A proline in one of the target's helices makes a small, rigid landmark, and the starting nanobody gathers side chains around it. The target is a bacterial YCII-related domain-containing protein, possibly one domain of it. All structures and binding effects described here are computed, not measured.

Target sequence: MENRTKSKFLVIYQDLNYDIPFTPELSDELTKKHVEHCRDLDSRGILFLCGPVMGEEKGMFILSAESLEEAEDCVNRDPFIINKCYKSYVINEIEEANAGNNYLLEKYLSGE

Starting nanobody (VHH): EVQLVESGGGLVQAGGSLRLSCVASGITIRYAIMAWYRQPPGNERDWVATIDIFFKRYADSVKGRFTVSRDNAKNTLYLQMNSLEPEDTATYYCWDHENKIWGQGTLVTVSS

The predicted pose of the binder on its target:
Amino acid sequence: MENRTKSKFLVIYQDLNYDIPFTPELSDELTKKHVEHCRDLDSRGILFLCGPVMGEEKGMFILSAESLEEAEDCVNRDPFIINKCYKSYVINEIEEANAGNNYLLEKYLSGE
Amino acid sequence: EVQLVESGGGLVQAGGSLRLSCVASGITIRYAIMAWYRQPPGNERDWVATIDIFFKRYADSVKGRFTVSRDNAKNTLYLQMNSLEPEDTATYYCWDHENKIWGQGTLVTVSS
Repeated sequence: MENRTKSKFLVIYQDLNYDIPFTPELSDELTKKHVEHCRDLDSRGILFLCGPVMGEEKGMFILSAESLEEAEDCVNRDPFIINKCYKSYVINEIEEANAGNNYLLEKYLSGE
Repeated sequence: EVQLVESGGGLVQAGGSLRLSCVASGITIRYAIMAWYRQPPGNERDWVATIDIFFKRYADSVKGRFTVSRDNAKNTLYLQMNSLEPEDTATYYCWDHENKIWGQGTLVTVSS
């Protein structure tokens, strides 16, 4: 089977950078640029889900991309990453578990 | 209409602590870009801290000593001020960036 389809990638933004003195004006500007970035990814079919991780100082994306390299390129173009609002991120491929595949049980039992 | 009402100011000895409150009405502060500013006697209003749903940020002069936070259920913004110094003496103001609204201010006086 040839793998020409997209995979899911979990991205966690971490190590919040406290050295950047964001006044309300700068925070507003960067938030708007970040939202434009999210809208662009969505229009290209790449953005599956994103949001701040409440209770921790982290950001989260789930990207649908053709490769790890494509997913990394998308992350590196985020204004929050460009402006070093977070000092690092981690990215890992994940396997989607949902009702359609009985949370992966059907693939396990069928050998598909 | 948006209203912001600060409280919690007063006289405190150097090294002491105070917590300022800013009760908001007419907006839901959970999603707002909110900030604290302070105006020392005879000086301009200086930025102290910003909070929004993504980030918290602090001026260099208060990092490690001040913490901004909010209670969404009470629609209230807080500024916890620790290790106070005489240079922290100022009227402290709450700011709603989107609506460009200031509170009336609360005076903090730090004695040596």

Numbering runs sequentially along each chain, with no antibody scheme. The proline is the target's Pro24, surrounded by the binder's Ile33, Ala35, Tyr37, Thr50, Trp95 and His97. In the binder's CDR2 loop, Phe54 meets the target's Thr31, His34 and Phe80, while Phe55 lies against the target's Leu16, Phe80, Cys85 and Tyr86. Every swap below is in the binder.

## Tyrosine at 54

F54Y, in CDR2, scores about level with the starting design and is not kept. The new ring still rests on the target's Phe80 but exchanges Thr31 and His34 for Pro52. Its hydroxyl finds no hydrogen-bond partner on the target, so the swap appears to trade one set of contacts for an equivalent one.

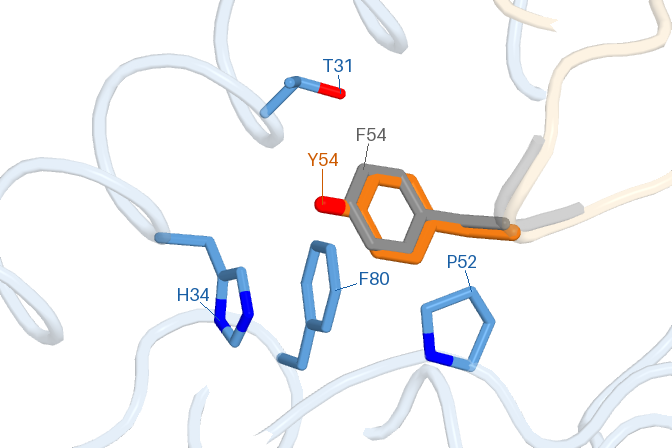
F54Y beside the target's Thr31, His34, Pro52 and Phe80, with the old side chain gray, the new one orange and target residues blue. Dashes in these pictures mark polar contacts in a single prediction; some don't hold up in repeat predictions, and the text doesn't count them.

## Tryptophan at 50

T50W, also in CDR2, brings a predicted gain and becomes the best design so far. Threonine hydrogen-bonded to the backbone of the target's Phe22 and touched Pro24. Tryptophan keeps both interactions and spreads over Phe22, Thr23 and Ser27, probably helping because its indole combines a donor with a broad face. The binder's Asp52 also gains a hydrogen bond to the target's Ser27, and Lys56 a salt bridge to the target's Glu57.

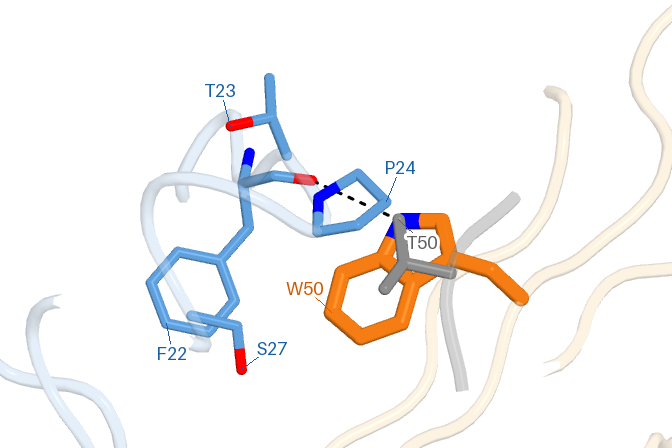
T50W with the target's Phe22, Thr23, Pro24 and Ser27.

## Valines at 33 and 54

I33V in CDR1, paired with F54V, scores below the best design so far. Val33 no longer reaches the target's Pro24. Phe54 was touching the target's Thr31, Pro52 and Phe80, of which Val54 keeps only Phe80, and the binder shifts. Either shortened side chain could be responsible.

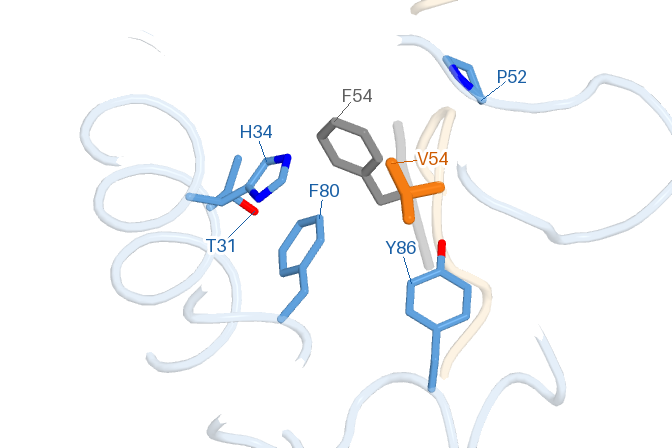
F54V near the target's Thr31, Pro52 and Phe80.

## Isoleucine at 57

R57I, in CDR2, causes a large predicted loss. Arginine donated hydrogen bonds to the backbone of the target's Asn17 and Ile20 while leaning on Phe22. Isoleucine retains only the Phe22 contact, and the binder moves. A purely hydrocarbon side chain cannot bond to backbone carbonyls, which likely accounts for much of the cost.

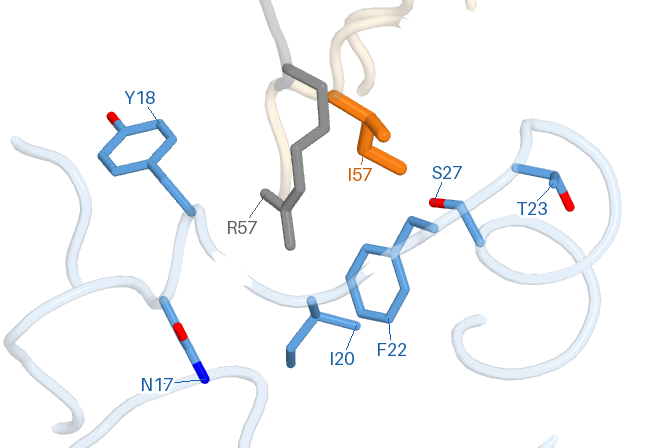
R57I with the target's Asn17, Ile20 and Phe22.

## Tyrosine at 50

With W50Y, the design scores below its tryptophan parent. Tyrosine still covers the target's Phe22, Pro24 and Ser27, but gives up Thr23 and hydrogen-bonds to Ser27 instead of the Phe22 backbone. The binder's Asp52 loses its own bond to Ser27. The smaller ring, with its donor at the tip, seems a poorer match here.

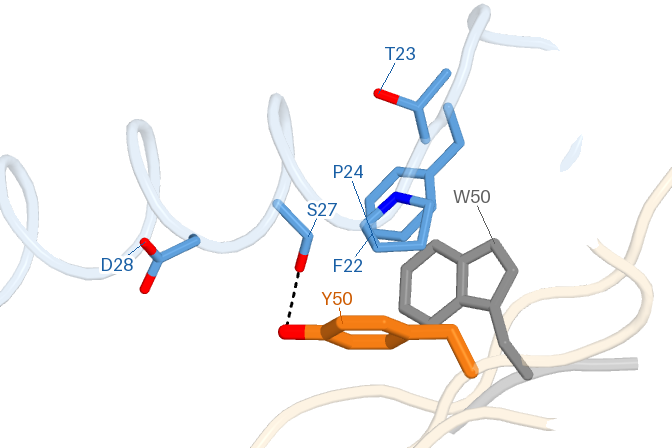
W50Y against the target's Phe22, Thr23, Pro24 and Ser27.

## Valine at 33, tyrosine at 57

Combining I33V with R57Y gives a predicted loss. Val33 again lets go of the target's Pro24. Tyr57 lies on the target's Phe22 and Thr23 without arginine's backbone bonds, and the binder's Trp50 loses much of its footing. The two swaps' effects cannot be separated.

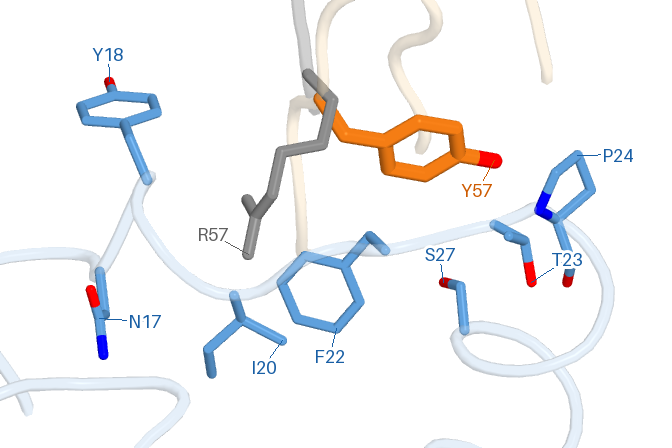
R57Y near the target's Asn17, Ile20, Phe22 and Thr23.

## Asparagine at 52, glutamate at 100

D52N in CDR2 and K100E in CDR3 together score below the best design so far. Asparagine preserves aspartate's hydrogen bond to the target's Ser27, and position 100 has no lasting contact with the target before or after. The contacts do not explain this result.

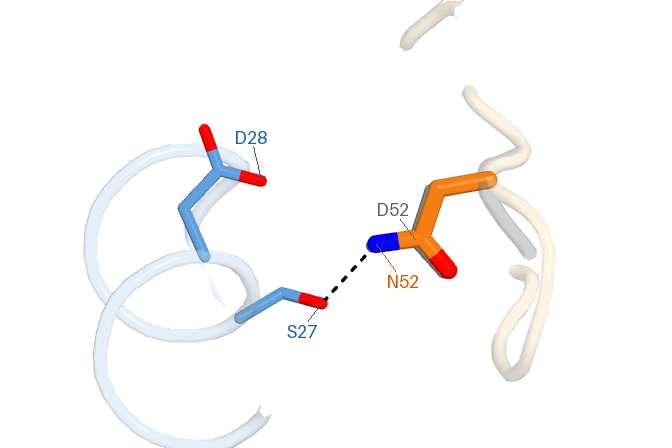
D52N beside the target's Ser27 and Asp28.

## Tryptophan at 54, methionine at 56

The CDR2 pair F54W and K56M scores above the best design so far, and both swaps are carried forward. Trp54 leaves the target's Thr31, keeps Pro52 and Phe80, and adds His34, Gly51, Gly59 and Phe61. Glycines, having no side chain, let a flat ring approach the backbone closely.

Met56 still touches the target's Glu57 but gives up lysine's salt bridge and its contact with Tyr18. The binder's Asp52 now sits near the like-charged Asp28 of the target. The wider reach of Trp54 is a plausible source of the gain, though neither swap is tested alone.

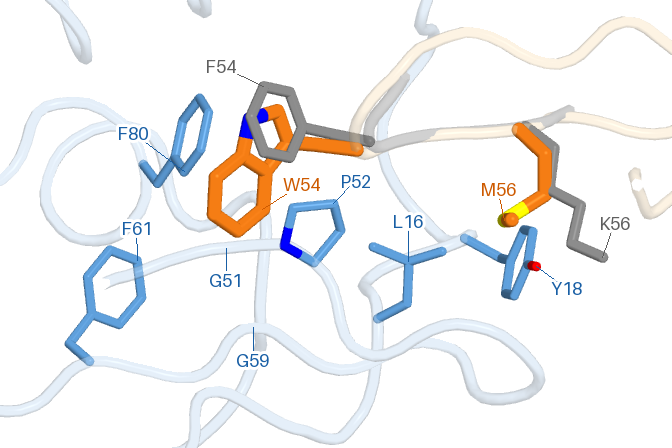
F54W and K56M with the target's Tyr18, Gly51, Pro52, Gly59, Phe61 and Phe80.

## Asparagine at 58

Y58N, in CDR2, leads to a predicted loss. Tyrosine rested against the target's Tyr18, whereas the short, polar asparagine makes no persistent contact. Losing that pairing of aromatic side chains is the likely cost.

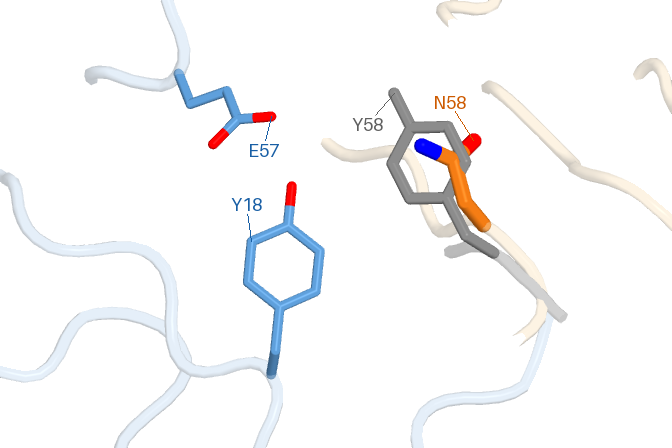
Y58N near the target's Tyr18 and Glu57.

## Serine at 52, glycine at 57

A variant with D52S and R57G scores far below the best design so far. Ser52 loses the hydrogen bond to the target's Ser27. Gly57 only grazes the target's Phe22, where arginine also touched Tyr18 and bonded to the Asn17 and Ile20 backbone. Any relief from removing the charge near the target's Asp28 is apparently outweighed.

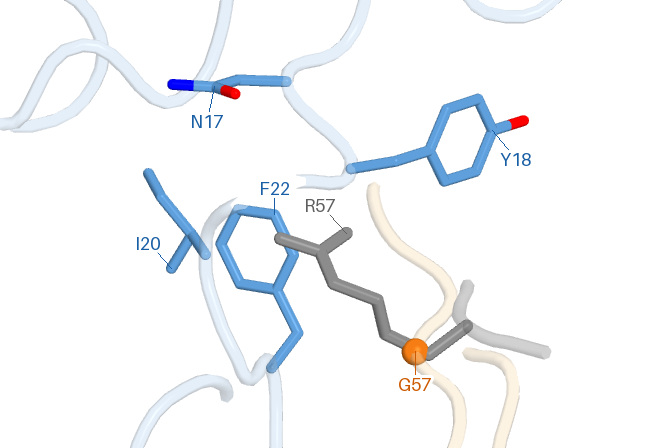
R57G with the target's Asn17, Tyr18, Ile20 and Phe22.

## Leucine at 58

Y58L produces a predicted loss. Like asparagine, leucine fails to hold the contact with the target's Tyr18. Hydrophobicity alone seems insufficient, and tyrosine's reach or flat shape may be what matters.

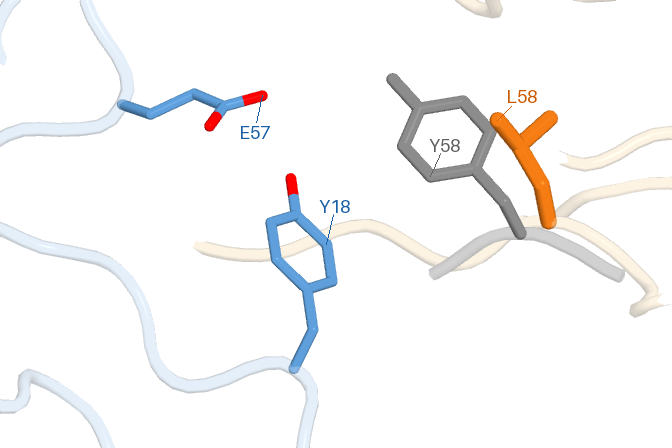
Y58L near the target's Tyr18 and Glu57.

## Tryptophan at 57

R57W yields a predicted gain and joins the best design so far. Arginine's bonds to the target's Asn17 and Ile20 disappear, but tryptophan bonds to the Phe22 backbone and covers Phe22, Thr23, Pro24 and Ser27. It takes over much of this surface from the binder's Trp50, which stays on Pro24.

Nearby, the binder's Met56 reaches the target's Leu16, and hydrogen bonds form from the binder's Tyr58 to the target's Glu57 and from its Lys63 to the target's Tyr18 backbone. Position 57 seems to reward backbone bonding combined with broad contact, a combination that isoleucine and tyrosine did not provide.

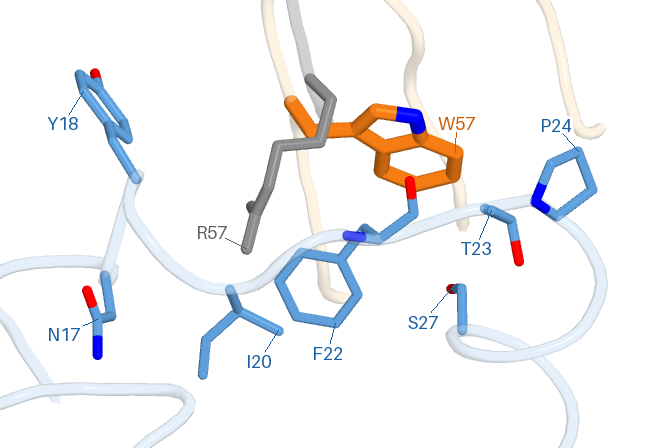
R57W with the target's Asn17, Ile20, Phe22, Thr23, Pro24 and Ser27.

## Valine at 33, aspartate at 57

I33V together with W57D scores below the best design so far. This time Val33 stays on the target's Pro24. Asp57 retains a hydrogen bond to the target's Phe22 backbone but loses Thr23, Pro24 and Ser27, while the binder's Trp50 returns to Phe22 and Thr23. A backbone bond without the broad ring appears insufficient, although I33V may contribute.

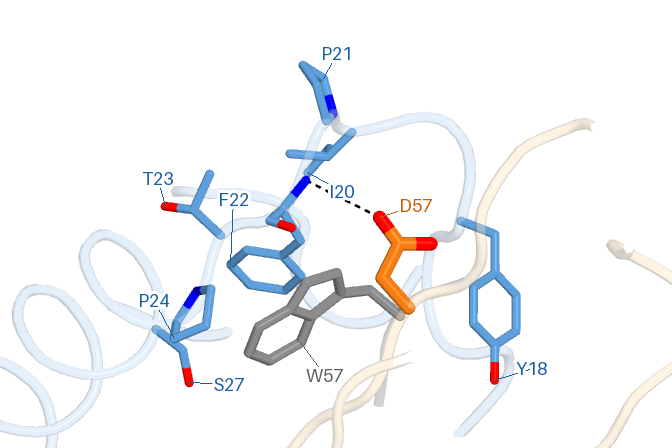
W57D against the target's Phe22, Thr23, Pro24 and Ser27.

## Isoleucine at 57, methionine at 58

A large predicted loss follows W57I with Y58M. Ile57 touches only the target's Phe22 and Thr23 and makes no backbone bond. Met58 keeps neither tyrosine's contact with the target's Tyr18 nor its bond to Glu57. Both changes echo earlier losses, but their shares are unknown.

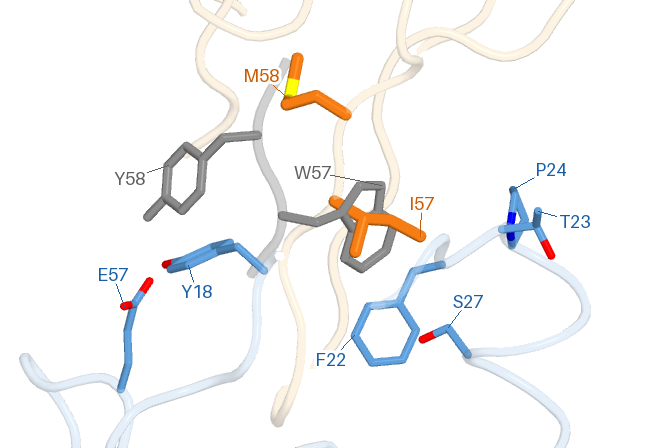
W57I and Y58M with the target's Tyr18, Phe22, Thr23 and Glu57.

## Tryptophan at 52

D52W scores far below the best design so far. Aspartate sat against the target's Ser27 and hydrogen-bonded to it. With tryptophan there, the prediction settles on no reliable binding arrangement, so new contacts cannot be read. The bulky ring probably lacks room beside this helix.

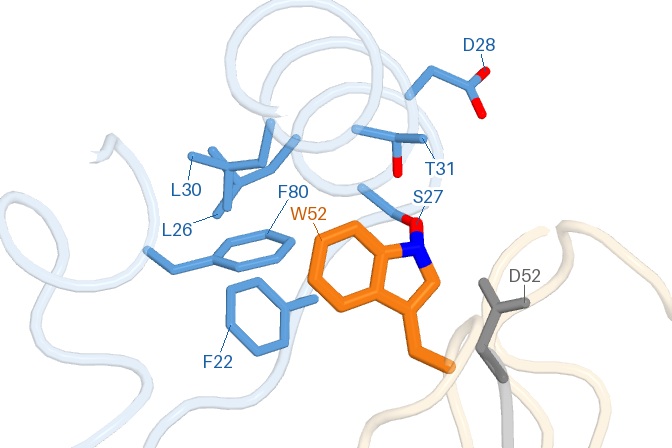
D52W near the target's Ser27, Asp28 and Thr31.

## Glycine at 57

W57G results in a large predicted loss. Glycine gives up the backbone bond and all of tryptophan's contact with the target's Phe22, Thr23, Pro24 and Ser27. The binder's Trp50 recovers Phe22 and Ser27, yet does not make up the difference. This single swap suggests that the neighboring tryptophan cannot stand in for Trp57.

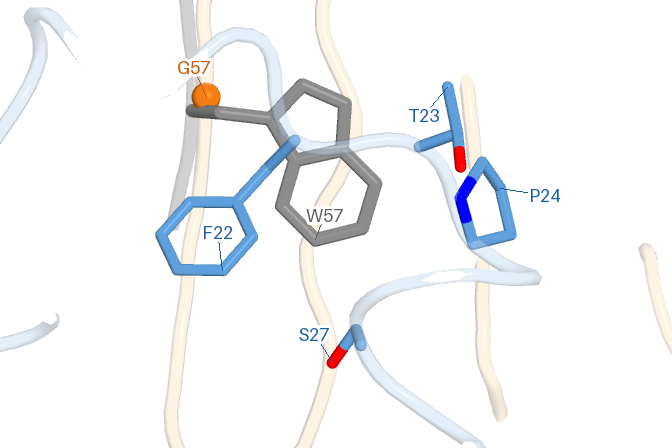
W57G with the target's Phe22, Thr23, Pro24 and Ser27.

## Serine at 56, arginine at 58

Pairing M56S with Y58R gives a predicted loss. Ser56 hydrogen-bonds to the target's Glu57 but loses methionine's contact with Leu16. Arg58 still touches the target's Tyr18, without tyrosine's bond to Glu57. The new polar contacts, including a salt bridge from the binder's Lys63 to the target's Asp19, seem not to repay what is lost.

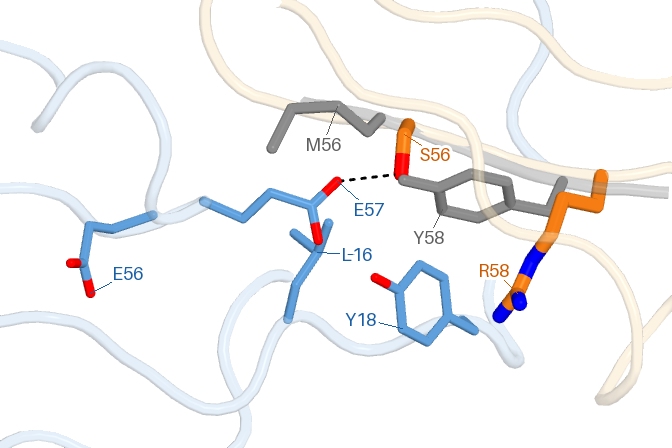
M56S and Y58R near the target's Leu16, Tyr18 and Glu57.

## Leucine at 54, threonine at 55

W54L with F55T scores far below the best design so far. Trp54 had occupied the pocket around the target's Pro52 and Phe61, and Phe55 had touched the target's Leu16, Phe22, Ser27, Phe80, Cys85 and Tyr86. The variant cannot be placed on the target with confidence. Removing both rings probably strips out the interface's core, though neither swap is isolated.

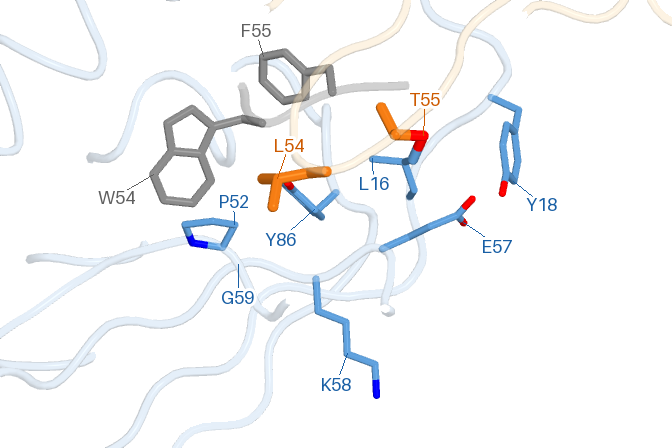
W54L and F55T with the target's Leu16, Pro52, Gly59 and Tyr86.

## Tryptophan at 52, leucine at 55

D52W combined with F55L brings a large predicted loss. No dependable complex emerges to show what replaces Asp52's bond to the target's Ser27 or Phe55's hydrophobic contacts. D52W had the same effect alone, so this variant says little about leucine at 55.

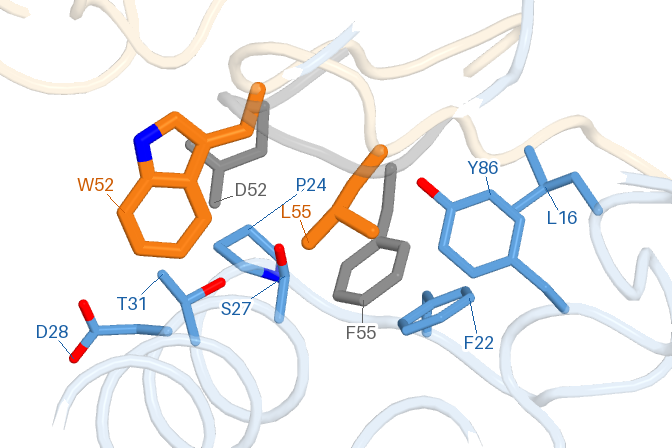
F55L and D52W, laid onto the earlier design's pose, with the target's Leu16, Phe22, Ser27 and Tyr86.

## The resulting design

The best design overall carries T50W, F54W, K56M and R57W. It scores far above the starting nanobody, and its interface is predicted with confidence.

Final sequence: EVQLVESGGGLVQAGGSLRLSCVASGITIRYAIMAWYRQPPGNERDWVAWIDIWFMWYADSVKGRFTVSRDNAKNTLYLQMNSLEPEDTATYYCWDHENKIWGQGTLVTVSS

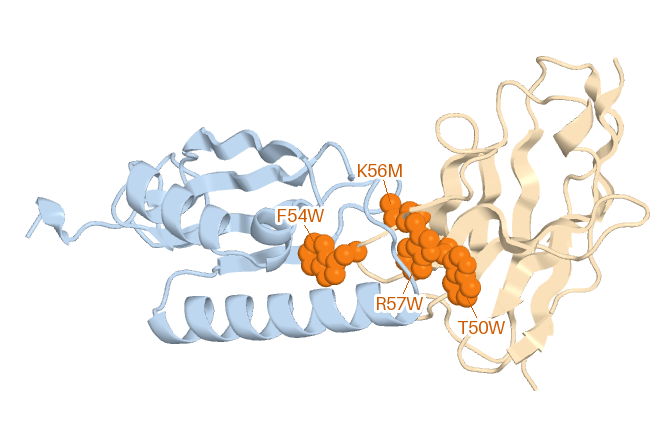
The final complex, with the target pale blue, the binder pale orange and the side chains that differ from the start as orange spheres.

## What this target wants

The predictions favor an interface carried by an aromatic-rich CDR2. At binder position 57, they prefer tryptophan, which both bonds to the target's Phe22 backbone and covers the surface out to Ser27. At 50, tryptophan beside the target's Pro24 outscored threonine and tyrosine while 57 was still arginine.

Position 54 appears to suit a large, flat ring in the pocket lined by the target's His34, Gly51, Pro52, Gly59, Phe61 and Phe80, although tryptophan's gain came together with Met56, which ends up on the target's Leu16 and Glu57. Phe55 is worth retaining for its extensive hydrophobic contacts, though it is never changed alone. Tyrosine is favored at 58, against the target's Tyr18 and Glu57, and the compact Asp52 fits beside the target's Ser27.

The predictions argue against bulk at 52, small or aliphatic side chains at 57 and 58, and shrinking 54 and 55 together. Here a hydrogen bond seems most useful when the side chain making it also lies closely against the target.